Client: What surface of the target, a Clostridium YopX family protein, does this antibody Fv cover?

Consultant: Mostly strands and loops, rich in lysine and glutamate, with some hydrophobic side chains among them. Every structure and outcome here is predicted, and none is measured.

Client: The target sequence is: MKAKDLTLRVVNETEKDKFEIKEFKPYITYESFIGCILGDAEILRPIGIKDVGEKMIYENYIIAVEEITGDKRKYKCVIKYNDITARFEAIEIRKDMKYIHMMNILNGLCKLKVIGNIYQNPELLSS

The starting antibody is: VH: EVQLVESGGGLVQPGGSLRLSCAASGFNFDDNNFSWVRQAPGKGLEWVATINDDGDSAYYLDSVKGRFTISRDSSKNTLYLQMNSLRAEDTAVYYCAPEGNVNNQYWGQGTLVTVSS VL: DIQMTQSPSSLSASVGDRVTITCKASQNVDMFLAWYQQKPGKAPKTLIYLADDLLTGVPSRFSGSGSGTDFTLTISSLQPEDFATYFCLQEDKYPWTFGQGTKVEIK

Folding the sequences together gives this model.
Amino acid sequence: MKAKDLTLRVVNETEKDKFEIKEFKPYITYESFIGCILGDAEILRPIGIKDVGEKMIYENYIIAVEEITGDKRKYKCVIKYNDITARFEAIEIRKDMKYIHMMNILNGLCKLKVIGNIYQNPELLSS
Amino acid sequence: EVQLVESGGGLVQPGGSLRLSCAASGFNFDDNNFSWVRQAPGKGLEWVATINDDGDSAYYLDSVKGRFTISRDSSKNTLYLQMNSLRAEDTAVYYCAPEGNVNNQYWGQGTLVTVSS
Amino acid sequence: DIQMTQSPSSLSASVGDRVTITCKASQNVDMFLAWYQQKPGKAPKTLIYLADDLLTGVPSRFSGSGSGTDFTLTISSLQPEDFATYFCLQEDKYPWTFGQGTKVEIK
């Protein structure tokens, strides 16, 4: 893995329930890192997959998914890391039971678009 | 509270150059793709260029390819469009637009570029 | 390049009317279609992304539908403030392409 492939996101709560997300590239400067990471900032990991706009998909992001074949079902997922299985999961929003779509995404059977994240767009989790 | 402000437009002769800027404030600049979209007087909208969130991919309308360069500066929360070898058909209002998502409903107010001799 | 054709080019309607604007893509663009509203002398603003998802603050009388090549913007009960030009945009393949616009005039 090259150093430039290690691009993270830093989440800072700037006011109650208001969040700022900043890019963090540890291979560039300490000054940008220190300004974003002081105290209890959250670090979001990239999952190694980009959306149709060449946007990297990160932990706790919300994505729209359309399957390429079959019924061409459109749905929304939140990206989570499962510590037990040591893998990222795409968990469909609004399921009574947890349904994980990551295999179709990894197999290239879907088109993807980042539409938000759980910090700035919590309303997407209840739709 | 979130603003996009375009600047750098003006009157220029054919063959000249301009650099447009789009300053973002109150905005997750690093987490967005950005586009330049133009509108000639009395005409529709035309996509010009897009740059992805980390700046390693850029795409251009064929008629501006090789003449225009889109770029971004994360330290200044600013998007740029360098326009070289300007032609009369480049005359338009140039808008800075973030990618569409649940939060990104507004564009900047635009900056006018006029190319005439 | 994907050509986007809007219909009609213009229309006149009364307050309370149901208005339908269509956008046809020359190739499949899946869900990657957005709708914009532009009032005279102002910058465009986004109404709908991903074919049918309304942005926050857009009135519920606006709706989008379709996938692939055929898309529709519907205004269920036209209001005086809906006088504007409406554009579709496909965001599936570069170069991104707008429809030519539909001007909606209130009688």

Consultant: Numbering runs sequentially along each chain, without an antibody scheme.

Client: The first step is heavy-chain N52R with light-chain D92Y. The asparagine hydrogen-bonds to the backbone of target Glu54, and the aspartate forms a salt bridge with target Lys111. Should I expect these mutations to leave binding intact, or change it?

Consultant: Expect a change, much for the worse. No reliable pose emerges. Adding a positive charge and removing a negative one may suit this lysine-rich surface poorly. The starting design remains the parent sequence.

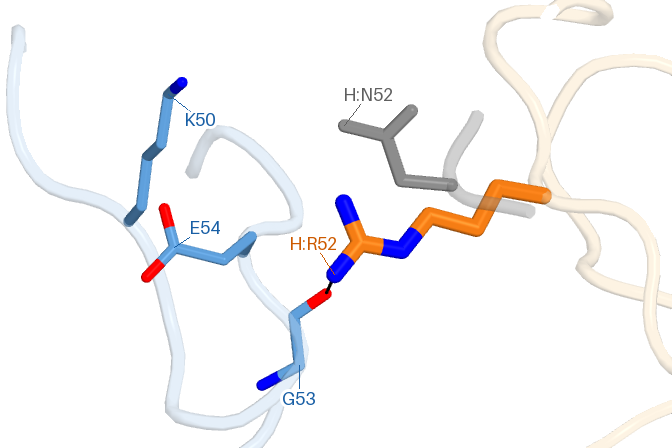
Heavy-chain N52R near target Lys50, Gly53 and Glu54, with the old side chain gray, the new one orange and target residues blue. These views use one predicted model apiece and draw its polar contacts as dashes; the description keeps to bonds found in a majority of the models.

Client: Next is heavy-chain N32Q with light-chain L50E. The asparagine grazes target Lys55, and the leucine rests against target Lys113. Would this be considered affinity-maturing?

Consultant: No, it sharply erodes predicted affinity, and is dropped. The antibody cannot be placed with confidence. Lysine's long hydrocarbon stem may need leucine's nonpolar contact here, though either mutation could be responsible.

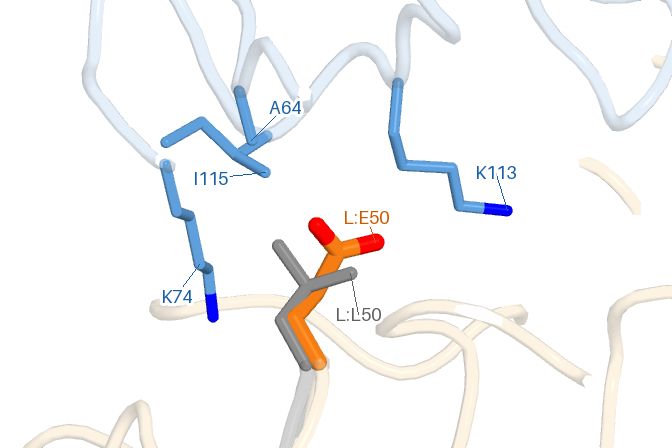
Light-chain L50E with target Ala64, Lys74, Lys113 and Ile115.

Client: Heavy-chain Tyr59 only brushes target Glu54. Is the Y59F variant worse at binding than the parent sequence?

Consultant: No, it is predicted to be about equivalent. Phenylalanine lies against Glu54, suggesting that the hydroxyl matters little. The parent sequence keeps tyrosine.

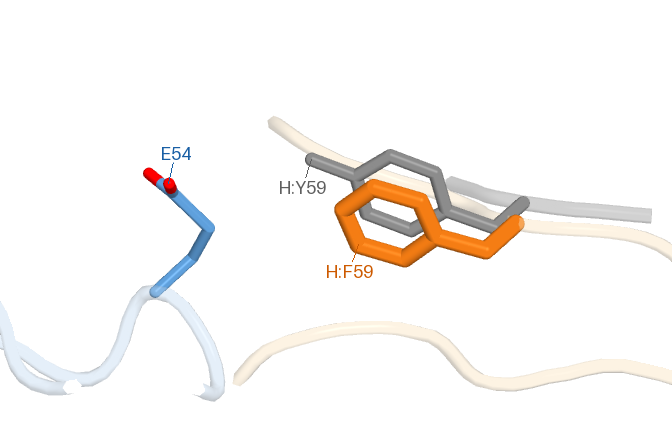
Heavy-chain Y59F beside target Glu54.

Client: Heavy-chain Val102 contacts target Asn121 and Leu124, while light-chain Asp92 pairs with target Lys111. Does binding get worse or better with heavy-chain V102P and light-chain D92Y?

Consultant: Worse, the prediction says, so neither is kept. Proline retains only Leu124, and tyrosine touches Lys111 without a salt bridge. Heavy-chain Asn101 also leaves target Ile115. A stiffened CDR-H3, the lost charge pair or both could explain it.

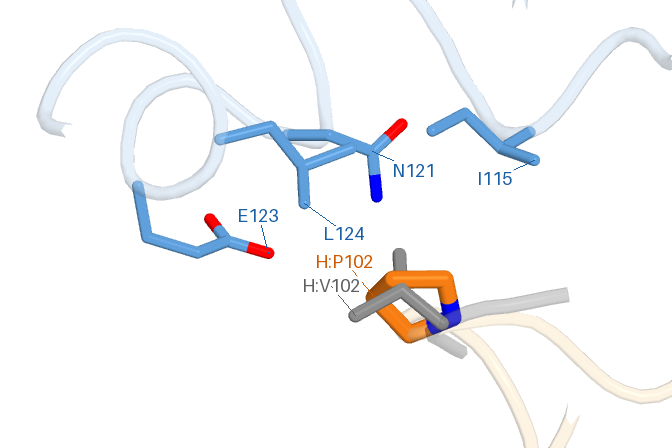
Heavy-chain V102P with target Ile115, Asn121, Glu123 and Leu124.

Client: Heavy-chain Asn33 and Asn52 hydrogen-bond to the backbones of target Gly53 and Glu54, respectively. True or false: with N33T/N52I, the antibody no longer binds as well as the parent sequence.

Consultant: False; it is predicted to bind better, and becomes the parent sequence. Both hydrogen bonds go. Threonine skims target Lys55, isoleucine settles against Glu54 and Lys55, and light-chain Phe32 gains target Leu112 and Lys113. Closer packing plausibly outweighs the lost bonds, but neither mutation can be credited alone.

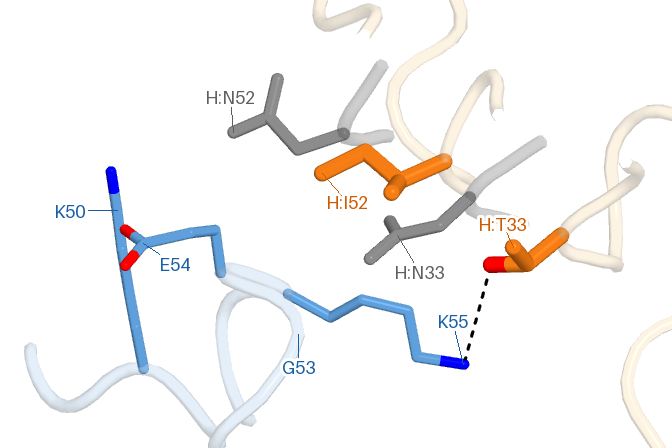
Heavy-chain N33T/N52I with target Lys50, Gly53, Glu54 and Lys55.

Client: Light-chain Asp30 touches target Lys111 and sits near the like charge of target Glu66. Should I expect D30Y to leave binding intact, or change it?

Consultant: Expect a change for the better. Tyrosine lies against both residues, and light-chain Asp92 regains its salt bridge to Lys111. Replacing repulsion with an aromatic contact is the likely benefit. D30Y joins the parent sequence.

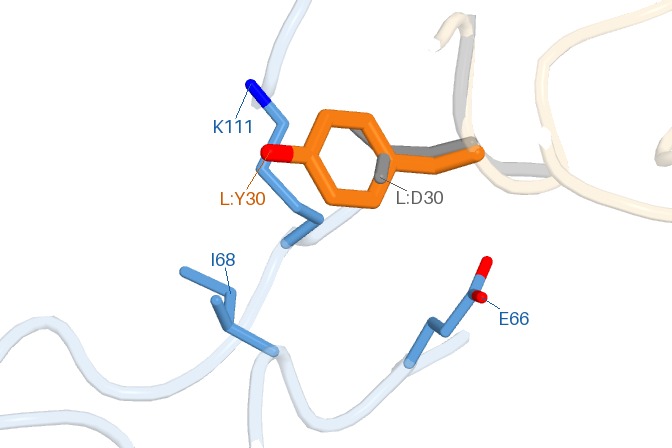
Light-chain D30Y with target Glu66, Ile68 and Lys111.

Client: Light-chain Phe32, in CDR-L1, nestles against target Val52, Lys111, Leu112 and Lys113. Would F32A be affinity-maturing?

Consultant: No, predicted affinity falls steeply. Alanine makes no lasting contact, and a new one between light-chain Tyr30 and target Ile68 does not compensate. The ring probably anchors the antibody between a target loop and strand, so it stays.

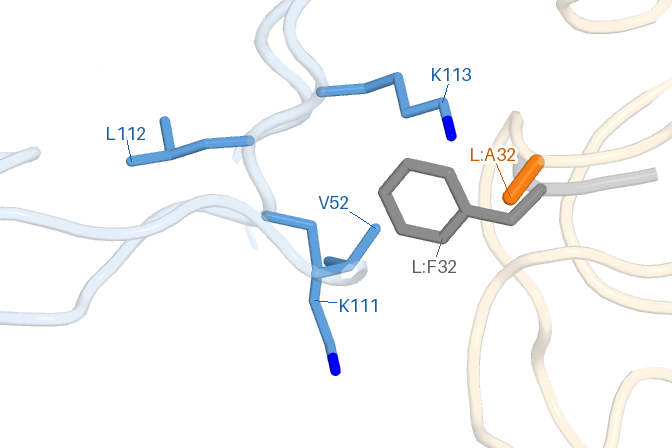
Light-chain F32A with target Val52, Lys111, Leu112 and Lys113.

Client: Light-chain Tyr30 contacts target Glu66 and Lys111, and light-chain Glu91 forms a salt bridge with target Lys113. Is Y30D/E91W worse at binding than the parent sequence?

Consultant: Yes, it is predicted to be far worse, and is discarded. There is no trustworthy pose to inspect. Y30D undoes the earlier gain, and tryptophan may add crowding while removing a charge pair.

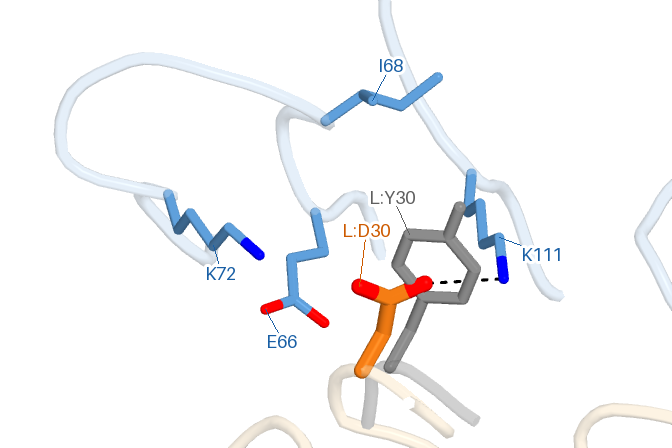
Light-chain Y30D with target Glu66, Ile68, Lys72 and Lys111.

Client: Light-chain Asp53, in CDR-L2, pairs with target Lys76. Can you tell me whether binding gets worse or better with D53E?

Consultant: Most likely neither, as modelled. Glutamate keeps the salt bridge, so either length of acid seems to serve. The parent sequence is unchanged.

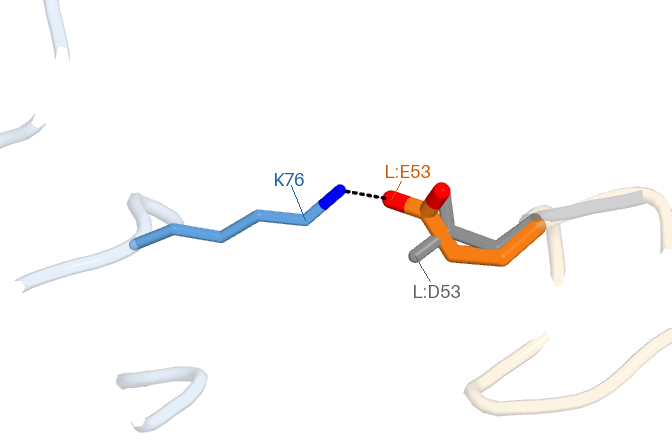
Light-chain D53E beside target Lys76.

Client: Heavy-chain Asp54 grazes target Arg9, Glu23 and Lys25, and heavy-chain Asp56 pairs with that lysine. True or false: with D54T/D56E, the antibody no longer binds as well.

Consultant: False; it is predicted to bind about as well. Threonine remains peripheral, while glutamate pairs with target Lys50 instead. One salt bridge apparently substitutes for another. Neither mutation is carried forward.

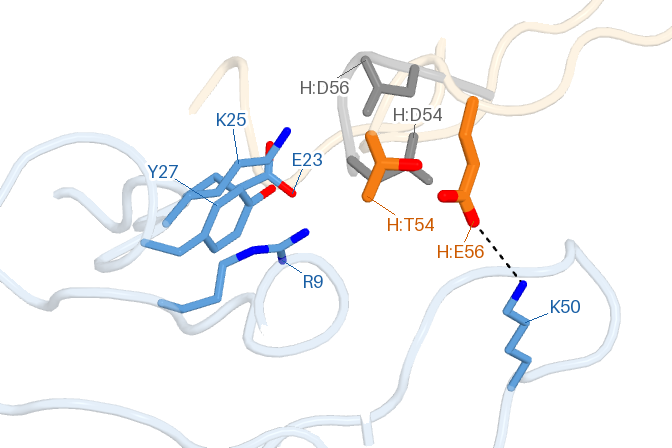
Heavy-chain D54T/D56E with target Arg9, Glu23, Lys25 and Lys50.

Client: In CDR-L3, light-chain Asp92 pairs with target Lys111, and light-chain Tyr94 hydrogen-bonds to the backbone of target Gly53. Should I expect D92Q/Y94F to leave binding intact, or change it?

Consultant: Expect a change for the worse. Glutamine only brushes target Val52 and Lys111, and phenylalanine skims target Gly53 and Glu54. The missing charge, the missing hydroxyl or both probably account for it. The parent sequence stands.

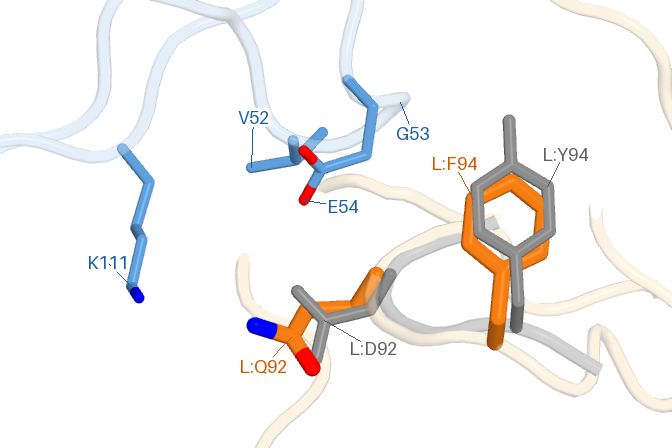
Light-chain D92Q/Y94F with target Val52, Gly53, Glu54 and Lys111.

Client: Heavy-chain Asp54 still hardly reaches target Arg9, Glu23 and Lys25. Would D54E be affinity-maturing?

Consultant: No, predicted affinity stays about flat, and aspartate remains. Glutamate forms a salt bridge with Arg9, touches target Met56 and hydrogen-bonds to target Tyr58. Losses elsewhere may offset this, including the bridge from heavy-chain Asp56 to target Lys25.

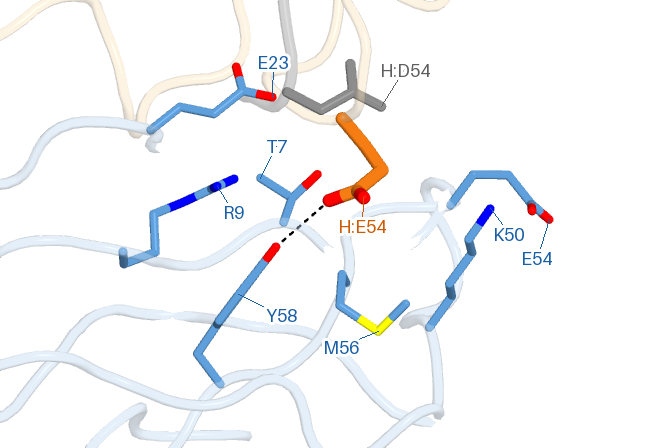
Heavy-chain D54E with target Arg9, Glu23, Met56 and Tyr58.

Client: Heavy-chain Asp30 lightly touches target Ile21 and Lys22, while light-chain Tyr30 rests on target Glu66 and Lys111. Is heavy-chain D30H with light-chain Y30R worse than the parent sequence?

Consultant: Yes, predicted binding is far worse, so both are dropped. Histidine finds no stable partner. Arginine keeps tyrosine's contacts but brings positive charge beside target Lys111, which loses its bridge to light-chain Asp92. Repulsion is a plausible cause, though histidine may contribute.

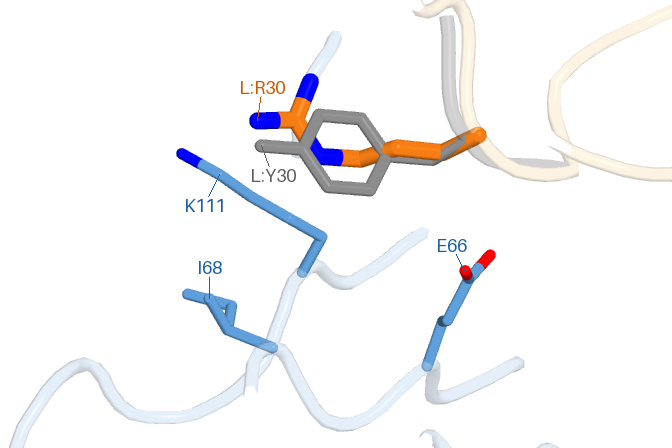
Light-chain Y30R with target Glu66, Ile68 and Lys111.

Client: Heavy-chain Gly100, in CDR-H3, has no persistent target contact. Does binding get worse or better with G100Q?

Consultant: Most likely neither, by prediction. Glutamine also fails to engage the target, which probably explains the indifference. Glycine stays.

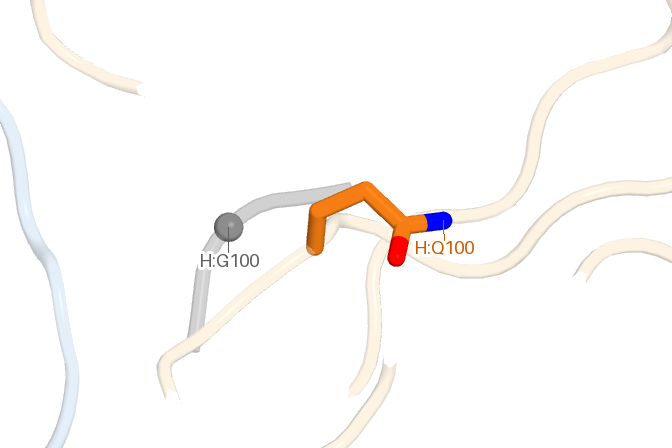
Heavy-chain G100Q, with the old binder laid onto the new pose and no target residue close enough to draw.

Client: Which design comes out best overall?

Consultant: The one with heavy-chain N33T/N52I and light-chain D30Y. It is predicted to bind far better than the start, with moderate confidence in its interface.

Its sequence is: VH: EVQLVESGGGLVQPGGSLRLSCAASGFNFDDNTFSWVRQAPGKGLEWVATIIDDGDSAYYLDSVKGRFTISRDSSKNTLYLQMNSLRAEDTAVYYCAPEGNVNNQYWGQGTLVTVSS VL: DIQMTQSPSSLSASVGDRVTITCKASQNVYMFLAWYQQKPGKAPKTLIYLADDLLTGVPSRFSGSGSGTDFTLTISSLQPEDFATYFCLQEDKYPWTFGQGTKVEIK

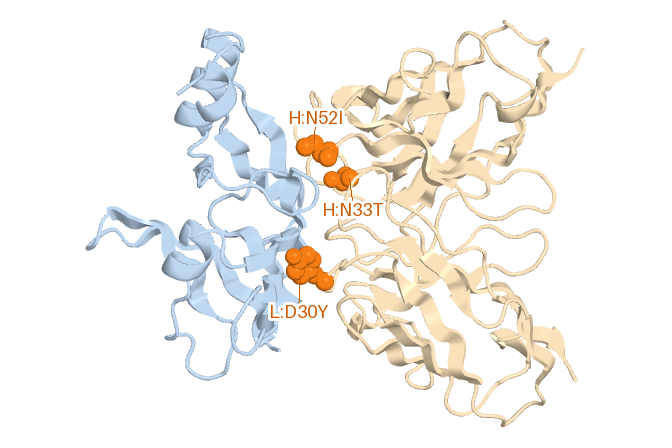
The final complex, with the target pale blue, the binder pale orange and side chains that differ from the start as orange spheres.

Client: So what does this target want from a binder?

Consultant: The predictions favor aromatic packing around target Lys111 to Lys113: phenylalanine at light-chain 32, and uncharged tyrosine at light-chain 30, between opposite target charges. They also favor heavy-chain Thr33 and Ile52 together, beside target Glu54 and Lys55.

Acids meet the surrounding target lysines: light-chain Asp92 at Lys111, light-chain Glu91 and heavy-chain Glu99 at Lys113, and either acid at light-chain 53 for Lys76. Light-chain Leu50 adds nonpolar contact and light-chain Tyr94 a backbone hydrogen bond, although the evidence for light-chain 50, 91, 92 and 94 comes from combined mutations.

The substitutions at heavy-chain 54, 56, 59 and 100 make little predicted difference. The predictions argue against shrinking light-chain Phe32 to alanine, placing either charge at light-chain 30, or removing the acids that face target Lys111 and Lys113.